Ranking nanobody variants against profilin

The target was profilin: MSWQSYVDNLMADGSCQDAAIVGYTDAKYVWASSEGGTFSGITADEIDVIVGKDREAFFTNGLTLGKKKCSVIRDSLPLDGDWTMDIRTKSQGGEPTYNVSVGRAGKVLVLVMGKEGTHGGQLNKKAFSMAEYLRRAGY

The starting nanobody, numbered sequentially rather than by an antibody scheme, was: EVQLVESGGGLVQPGRSLTLSCAASGSIDSDTIMGWYRQAPGKQRELVAAIWNDLAIYADSVKGRFTISRDNAKNSIYLQMNSLRPEDTALYYCARFKPYRGSRYYWGQGTQVTVSS

Structure prediction before any mutation:
Amino acid sequence: MSWQSYVDNLMADGSCQDAAIVGYTDAKYVWASSEGGTFSGITADEIDVIVGKDREAFFTNGLTLGKKKCSVIRDSLPLDGDWTMDIRTKSQGGEPTYNVSVGRAGKVLVLVMGKEGTHGGQLNKKAFSMAEYLRRAGY
Amino acid sequence: EVQLVESGGGLVQPGRSLTLSCAASGSIDSDTIMGWYRQAPGKQRELVAAIWNDLAIYADSVKGRFTISRDNAKNSIYLQMNSLRPEDTALYYCARFKPYRGSRYYWGQGTQVTVSS
């Protein structure tokens, strides 16, 4: 099973404009992502911010995903039983903002970015569910 | 409230094949994780294969030999076990899980697979 098939599955219902599977332990890079999307550019430093011990600075300073500037809306990534983080892109040049959710499995992060108007709760559920499946399967 | 019934276990020689079946009393859909686990005497229950949203995952020890499939019309999952080895001997359980907060596993009673000369 290729990791691209997991990205394709996340994208299948049309609610998301981007999705990715990203390693955060030994293989700290994008394993698969939507072609031409923002997540394909995620760097190891950006991953370190997401999974890092400092859970405060990104609320003040924001973070980036593939160089796209974002605000952190809610952080439950370290919280057992939740393992999710909600993020929103910042508008540049009047463009819409988009919701992003991150789900943490044991070795990978699941990221989804919604289309305009996609609710954050829908994305949170999607990221959680895929991450939970992968977690229970050893990833 | 959800009941899972396994069948198809038995005694087989190494290198042979078996197909396990699991029937669910309730509807299963693509949002339901269905899986096969096994437990040998004195060992912890371990994942063999799972399927969700048509994404299948296998334990390394069975990759290339076992195949999980799902038939939603029959509310059933199957495990095709090829090239069986003595170390595949175990009680095989069907499991159902929804990947949302607060969800729990539902388990079948198990079906015994014994691989011996």

All structures and binding outcomes here were predicted by computation, and none was measured in an experiment.

The first candidate was I33V+Y100F+Y105Q. In the binder, I33 of CDR1 rested against profilin's Y133, while in CDR3, Y100 grazed profilin's F128 and Y105 both packed against and hydrogen-bonded to its R136. This variant was predicted to bind far more loosely than the start, which remained the working design. It could not be placed on the target with confidence, and the loss could not be assigned to any one of the three mutations.

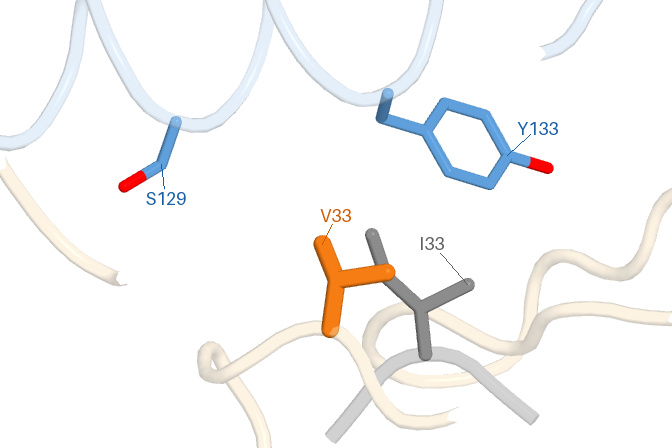
The binder's I33V beside profilin's S129 and Y133, with the old side chain in gray, the new one in orange and target residues in blue. In every panel, a dashed line is a polar contact in that particular model; the text goes by what most predictions agree on, which may be fewer bonds.

Y100R changed only the CDR3 tyrosine that grazed profilin's F128. In the prediction, it underperformed the working design by a wide margin and was dropped. No reliable pose emerged. So light a contact hardly explained the loss, though the tyrosine may have supported the loop's shape, or a second positive charge beside the binder's R101 may have been unwelcome.

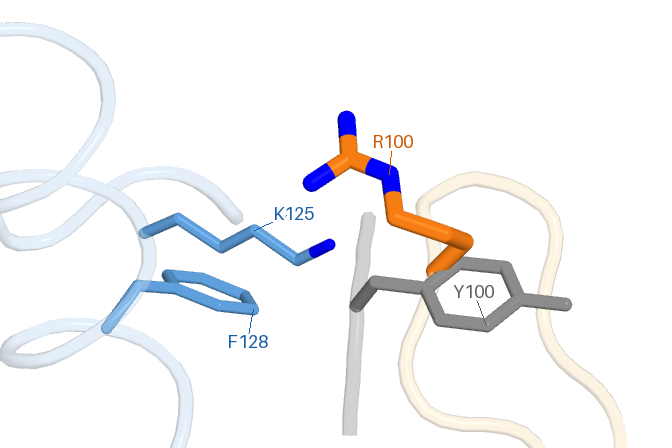
Y100R, laid onto the earlier design's pose, with profilin's K125 and F128.

L55F enlarged a CDR2 leucine that lay against profilin's S5, Y6, N9 and M130 and made a backbone hydrogen bond to its Y133. After this mutation, the binder was expected to bind much more loosely, so leucine stayed. The phenylalanine reached profilin's M1 and packed against Y133, but gave up M130 and the hydrogen bond. The binder's N53 also lost its backbone hydrogen bond to profilin's N9, suggesting that the ring displaced this part of the loop.

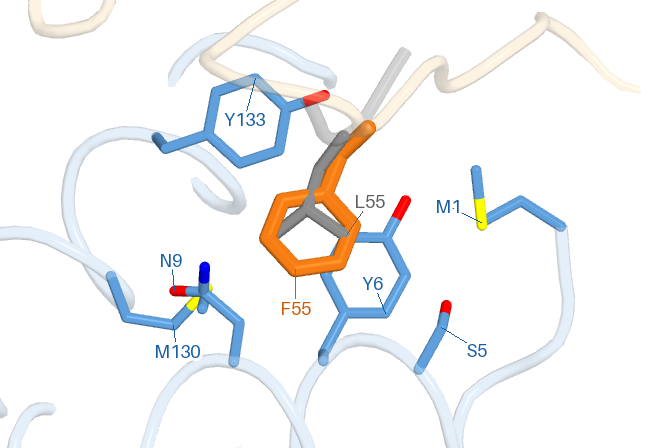
L55F among profilin's M1, S5, Y6, N9, M130 and Y133.

Y105V replaced the CDR3 tyrosine that lay against profilin's R136 and hydrogen-bonded to it. The modelled variant looked like a better binder and became the working design. Valine only brushed R136, and the backbone hydrogen bond from the binder's N53 to profilin's N9 disappeared. These contacts did not explain the gain, but they suggested that neither hydrogen bond was essential.

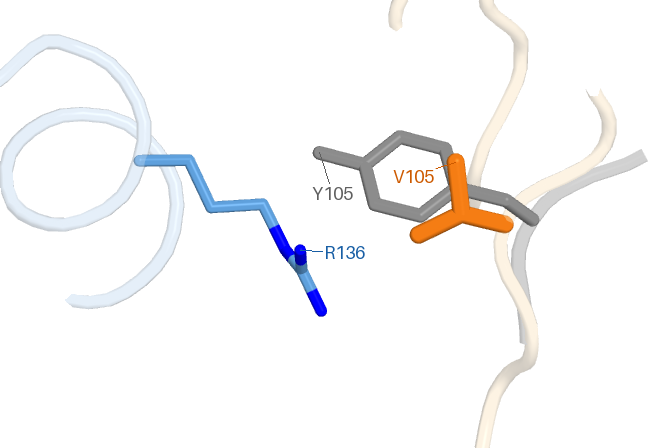
Y105V next to profilin's R136.

I51F put an aromatic ring at a CDR2 position that had only marginal contact with profilin's Y133. Applied to the working design, it was predicted to be roughly neutral for binding and was not kept. F51 made a backbone hydrogen bond to Y133, and the binder's N53 gained hydrogen bonding to profilin's N9. Extra hydrogen bonds in a model thus did not guarantee a better candidate.

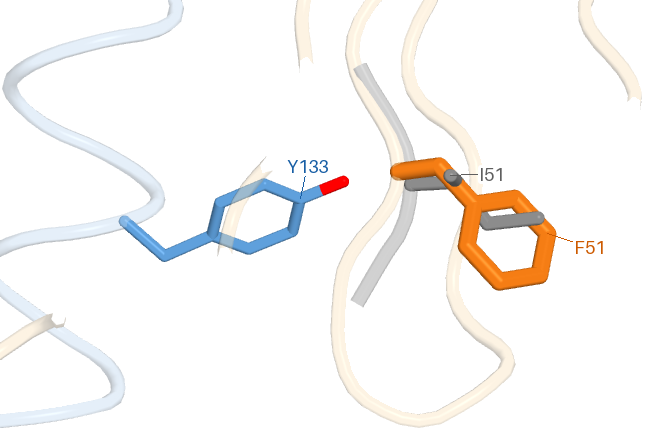
I51F next to profilin's Y133.

L55F was then tried with V105 in place, the leucine still touching profilin's S5, Y6, N9 and M130 and bonding through the backbone to Y133. The binder was predicted to hold the target more loosely than the working design did, and the mutation was again set aside. This time the ring kept M130 and the hydrogen bond and added packing with M1 and Y133, but left N9. In both backgrounds phenylalanine surrendered one of leucine's packing partners, so leucine probably fitted these helical residues better.

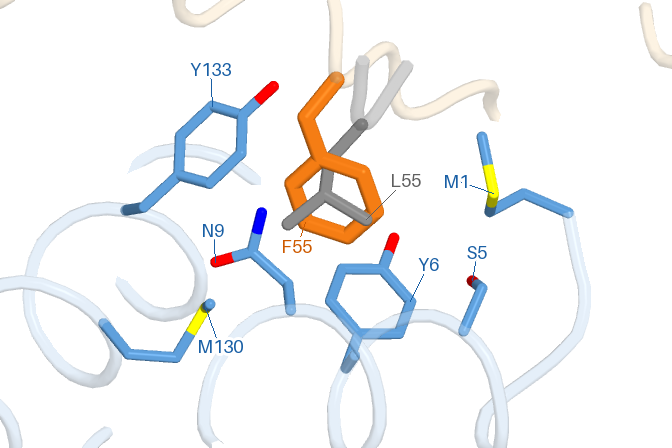
L55F with profilin's M1, S5, Y6, N9, M130 and Y133 around it.

F97V shrank a CDR3 phenylalanine that leaned on profilin's R136. The variant was predicted to bind more tightly, and the working design now carried F97V+Y105V. Valine still packed against R136, and the binder's N53 recovered its backbone hydrogen bond to profilin's N9. A ring was apparently not required for the contact at position 97, and the gain may have come from a small shift in how the binder sat.

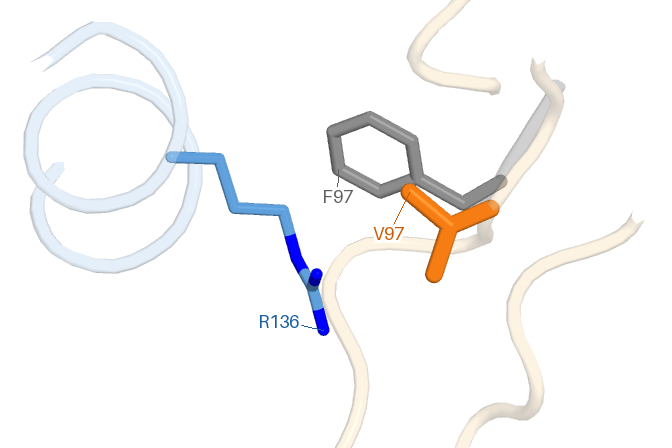
F97V beside profilin's R136.

I33V+V97Y+V105Y trimmed the CDR1 isoleucine on profilin's Y133 and replaced both CDR3 valines, of which V97 packed against profilin's R136 and V105 brushed it. This candidate outperformed the working design in the prediction, and all three mutations were carried forward. V33 kept its contact with Y133, both tyrosines packed against R136, and the binder's S103 gained a backbone hydrogen bond to that arginine. Tyrosine rings can lie well against the flat, charged end of an arginine, which may have helped, but no single mutation could be credited. The result also showed that I33V, part of the first candidate, was acceptable in other company.

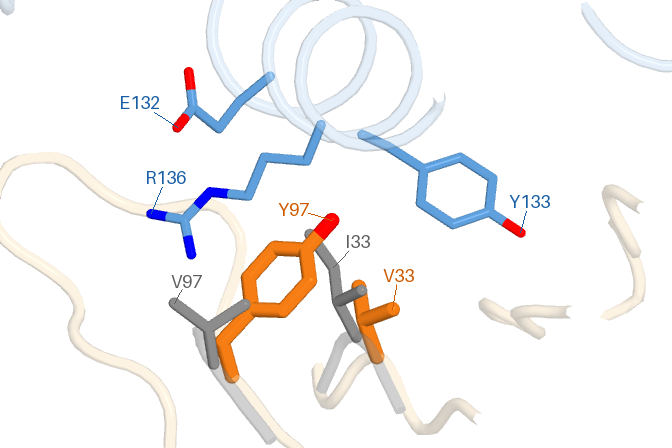
V97Y and I33V with profilin's E132, Y133 and R136.

Y97K exchanged the CDR3 tyrosine lying against profilin's R136 for a positively charged lysine. Afterwards, the binder was expected to bind far more loosely, so Y97 was retained. The lysine formed a salt bridge with profilin's E132 but sat close to the like charge of R136. The binder's P99 lost its packing with E132, and its R101 lost a hydrogen bond to profilin's T84 while moving away from the positive R74. Repulsion from R136 and lost packing probably outweighed the new salt bridge.

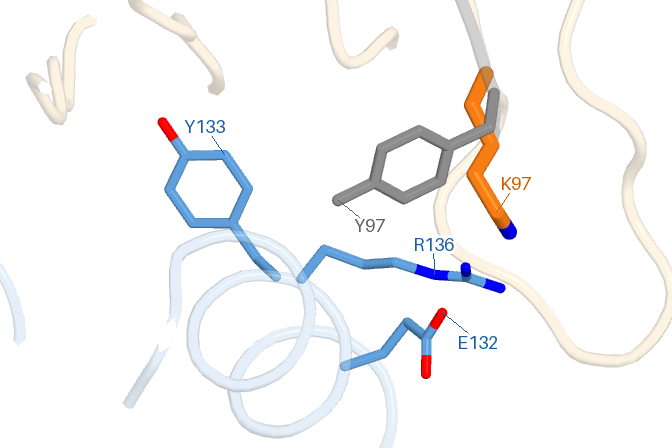
Y97K near profilin's E132, Y133 and R136.

W52V altered the CDR2 tryptophan that spanned profilin's S129, M130 and Y133 and made a backbone hydrogen bond to Y133. As modelled, this variant looked like a much worse binder, and it was discarded. Valine kept only the packing against Y133. It was probably too short to cover the stretch of helix that the broad indole ring had covered.

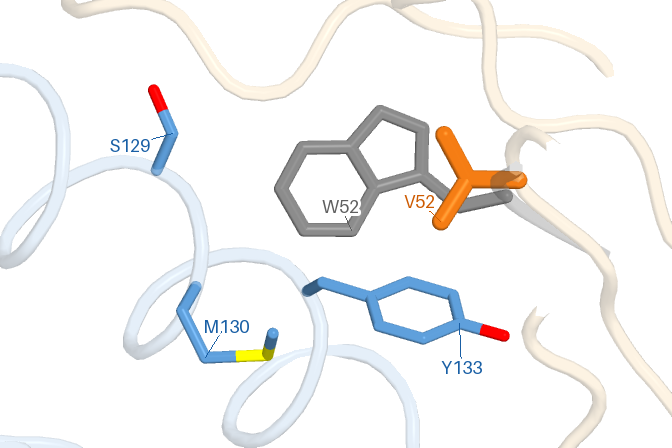
W52V facing profilin's S129, M130 and Y133.

W52S replaced the same tryptophan, on profilin's S129, M130 and Y133, with a small polar residue. Applied to the working design, it was predicted to disfavor binding strongly, and tryptophan stayed. The model gave no trustworthy complex to inspect, but serine presumably offered too little nonpolar surface for this patch.

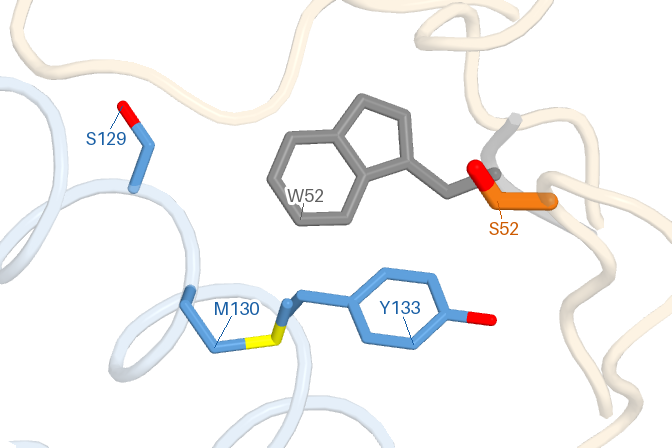
W52S with profilin's S129, M130 and Y133.

P99L changed a CDR3 proline that sat against profilin's S129 and E132, with a backbone hydrogen bond to S129. The binder was predicted to hold on about as tightly as the working design did, which was left unchanged. Leucine kept both packing partners and added profilin's Y133, and the binder's D31 gained a salt bridge with profilin's K125. The bond to S129 was lost, as was the one from the binder's R101 to profilin's T84, so gains and losses may have cancelled.

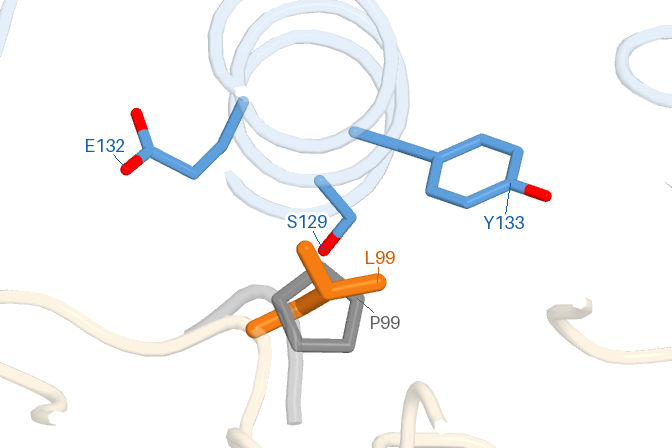
P99L beside profilin's S129, E132 and Y133.

A50T+I57Y+S103A altered two loops. In CDR2, A50 packed against profilin's Y133 and made a backbone hydrogen bond to it, and I57 touched profilin's Y6, Y133 and A137. In CDR3, S103 had a backbone hydrogen bond to profilin's R136. The candidate was predicted to bind far more loosely and was not adopted. T50 still packed and hydrogen-bonded with Y133, and A103 kept the backbone bond. Y57 left Y6 and Y133, lying instead against profilin's A137 and Y139 and bonding to the backbone of A137. Added bulk around Y133 was a plausible cause, although none of these mutations was tested alone.

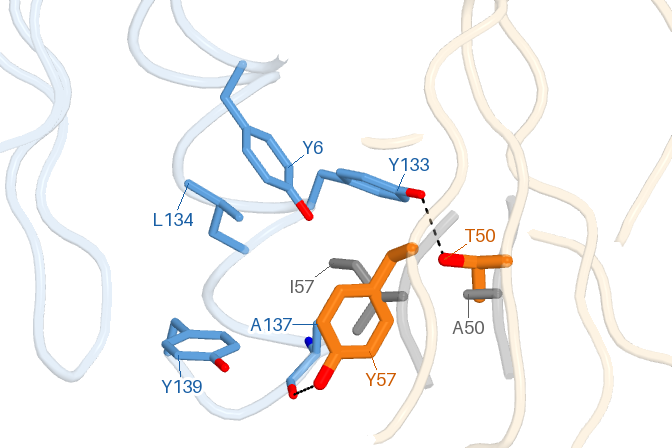
I57Y and A50T with profilin's Y6, Y133, L134, A137 and Y139.

P99H returned to the CDR3 proline on profilin's S129 and E132. In the prediction, it fell far short of the working design, so proline remained. No dependable pose was found. Since leucine had been tolerated, the problem was more likely histidine's polarity or ring shape than the loss of proline itself.

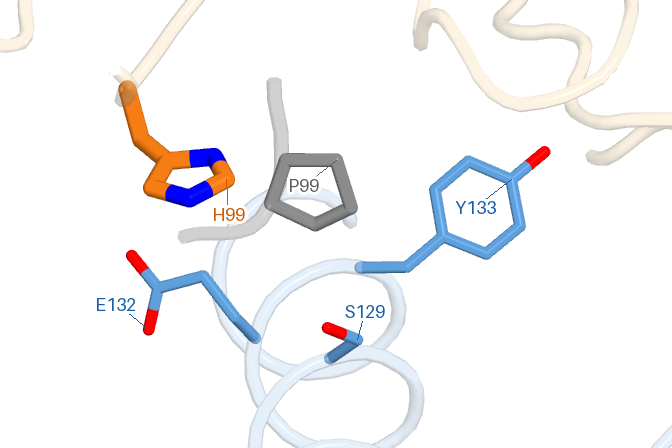
P99H, laid onto the earlier design's pose, with profilin's S129, E132 and Y133.

W52Y+L55V+I57F changed three CDR2 residues that together covered profilin's S5, Y6, N9, S129, M130, Y133 and A137. With these mutations, the binder was expected to bind more loosely, and none was kept. Y52 preserved tryptophan's packing partners but not its backbone hydrogen bond, and V55 no longer reached S5 or M130. F57 traded packing with Y6 and Y133 for contact with profilin's Y139 and a backbone hydrogen bond to Y133. Elsewhere, the binder's N53 gained packing with profilin's N9, and its R101 lost the bond to profilin's T84. Poorer coverage of the helices may have caused the decline, but the mutations' separate effects were unknown.

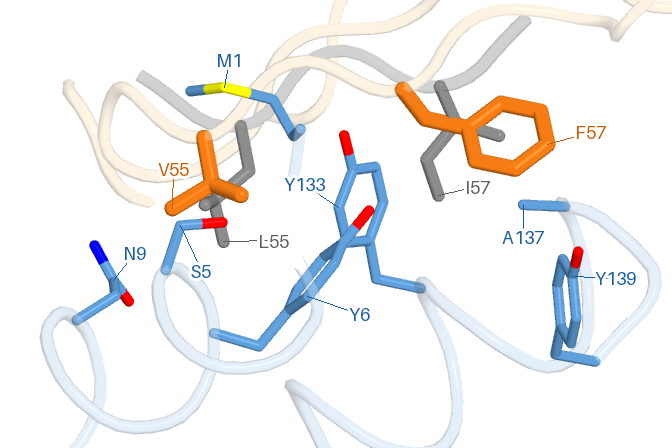
L55V and I57F with profilin's M1, S5, Y6, N9, Y133, A137 and Y139.

Y97E put a negative charge in place of the CDR3 tyrosine on profilin's R136. The computed variant looked like a far worse binder and was dropped. Glutamate might in principle have paired with the arginine, but no convincing pose appeared. Profilin's nearby E132 may have repelled it, much as R136 seemed to repel lysine, leaving uncharged residues best suited to this spot.

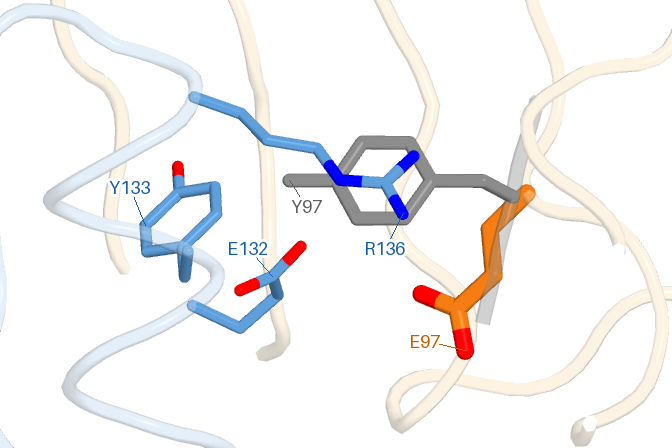
Y97E near profilin's E132, Y133 and R136.

I51L moved the side-chain branch of the CDR2 isoleucine that skimmed profilin's Y133. It was predicted to make little difference to binding, and the working design stood. Leucine made equally faint contact. Together with I51F, this suggested that the side chain here contributed little to the interface.

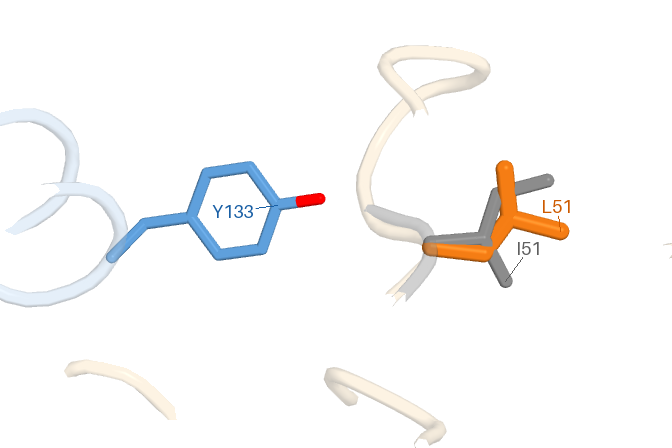
I51L beside profilin's Y133.

The best design overall was the one produced by I33V+V97Y+V105Y. Because position 105 had returned to tyrosine, it differed from the start only by I33V+F97Y. It had a confidently modelled interface and was predicted to bind far better than the start.

Its sequence was: EVQLVESGGGLVQPGRSLTLSCAASGSIDSDTVMGWYRQAPGKQRELVAAIWNDLAIYADSVKGRFTISRDNAKNSIYLQMNSLRPEDTALYYCARYKPYRGSRYYWGQGTQVTVSS

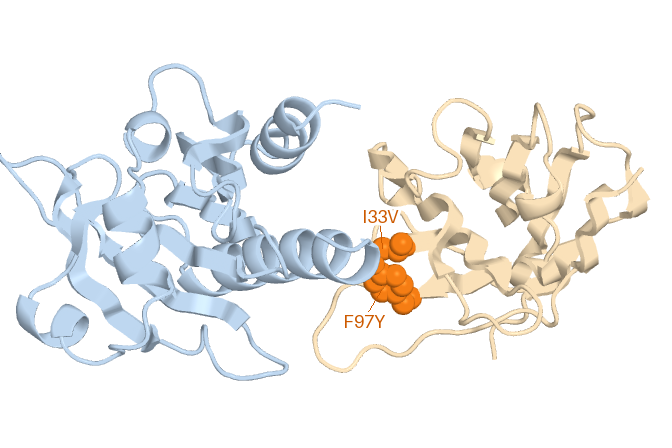
The whole final complex, with profilin in pale blue, the binder in pale orange and the side chains that differ from the start as orange spheres.

Against profilin, the predictions favored a closely fitted nonpolar surface around the target's Y133 and the adjoining helical residues. The binder's CDR2 supplied most of it, with a broad aromatic W52 over profilin's S129, M130 and Y133, and L55 against its S5, Y6, N9 and M130. The binder's small A50 and aliphatic V33 and I57 also surrounded Y133, though these positions were varied only in combinations. Framework L47, on profilin's A137, was never varied.

In CDR3, the predictions favored uncharged packing against profilin's R136, best seen with the binder's Y97 and Y105 alongside a backbone hydrogen bond from S103. Position 99 accepted proline or leucine, and position 100 fared far better as tyrosine than as arginine. The binder's R101 formed a salt bridge with profilin's D82 and hydrogen bonds to its T84 and N124, but its importance went untested. Outside CDR3, position 51 tolerated both nonpolar replacements tried. The predictions argued against small residues at binder position 52, phenylalanine at 55, either charge at 97 and histidine at 99, and more tentatively against aromatic rings at 57.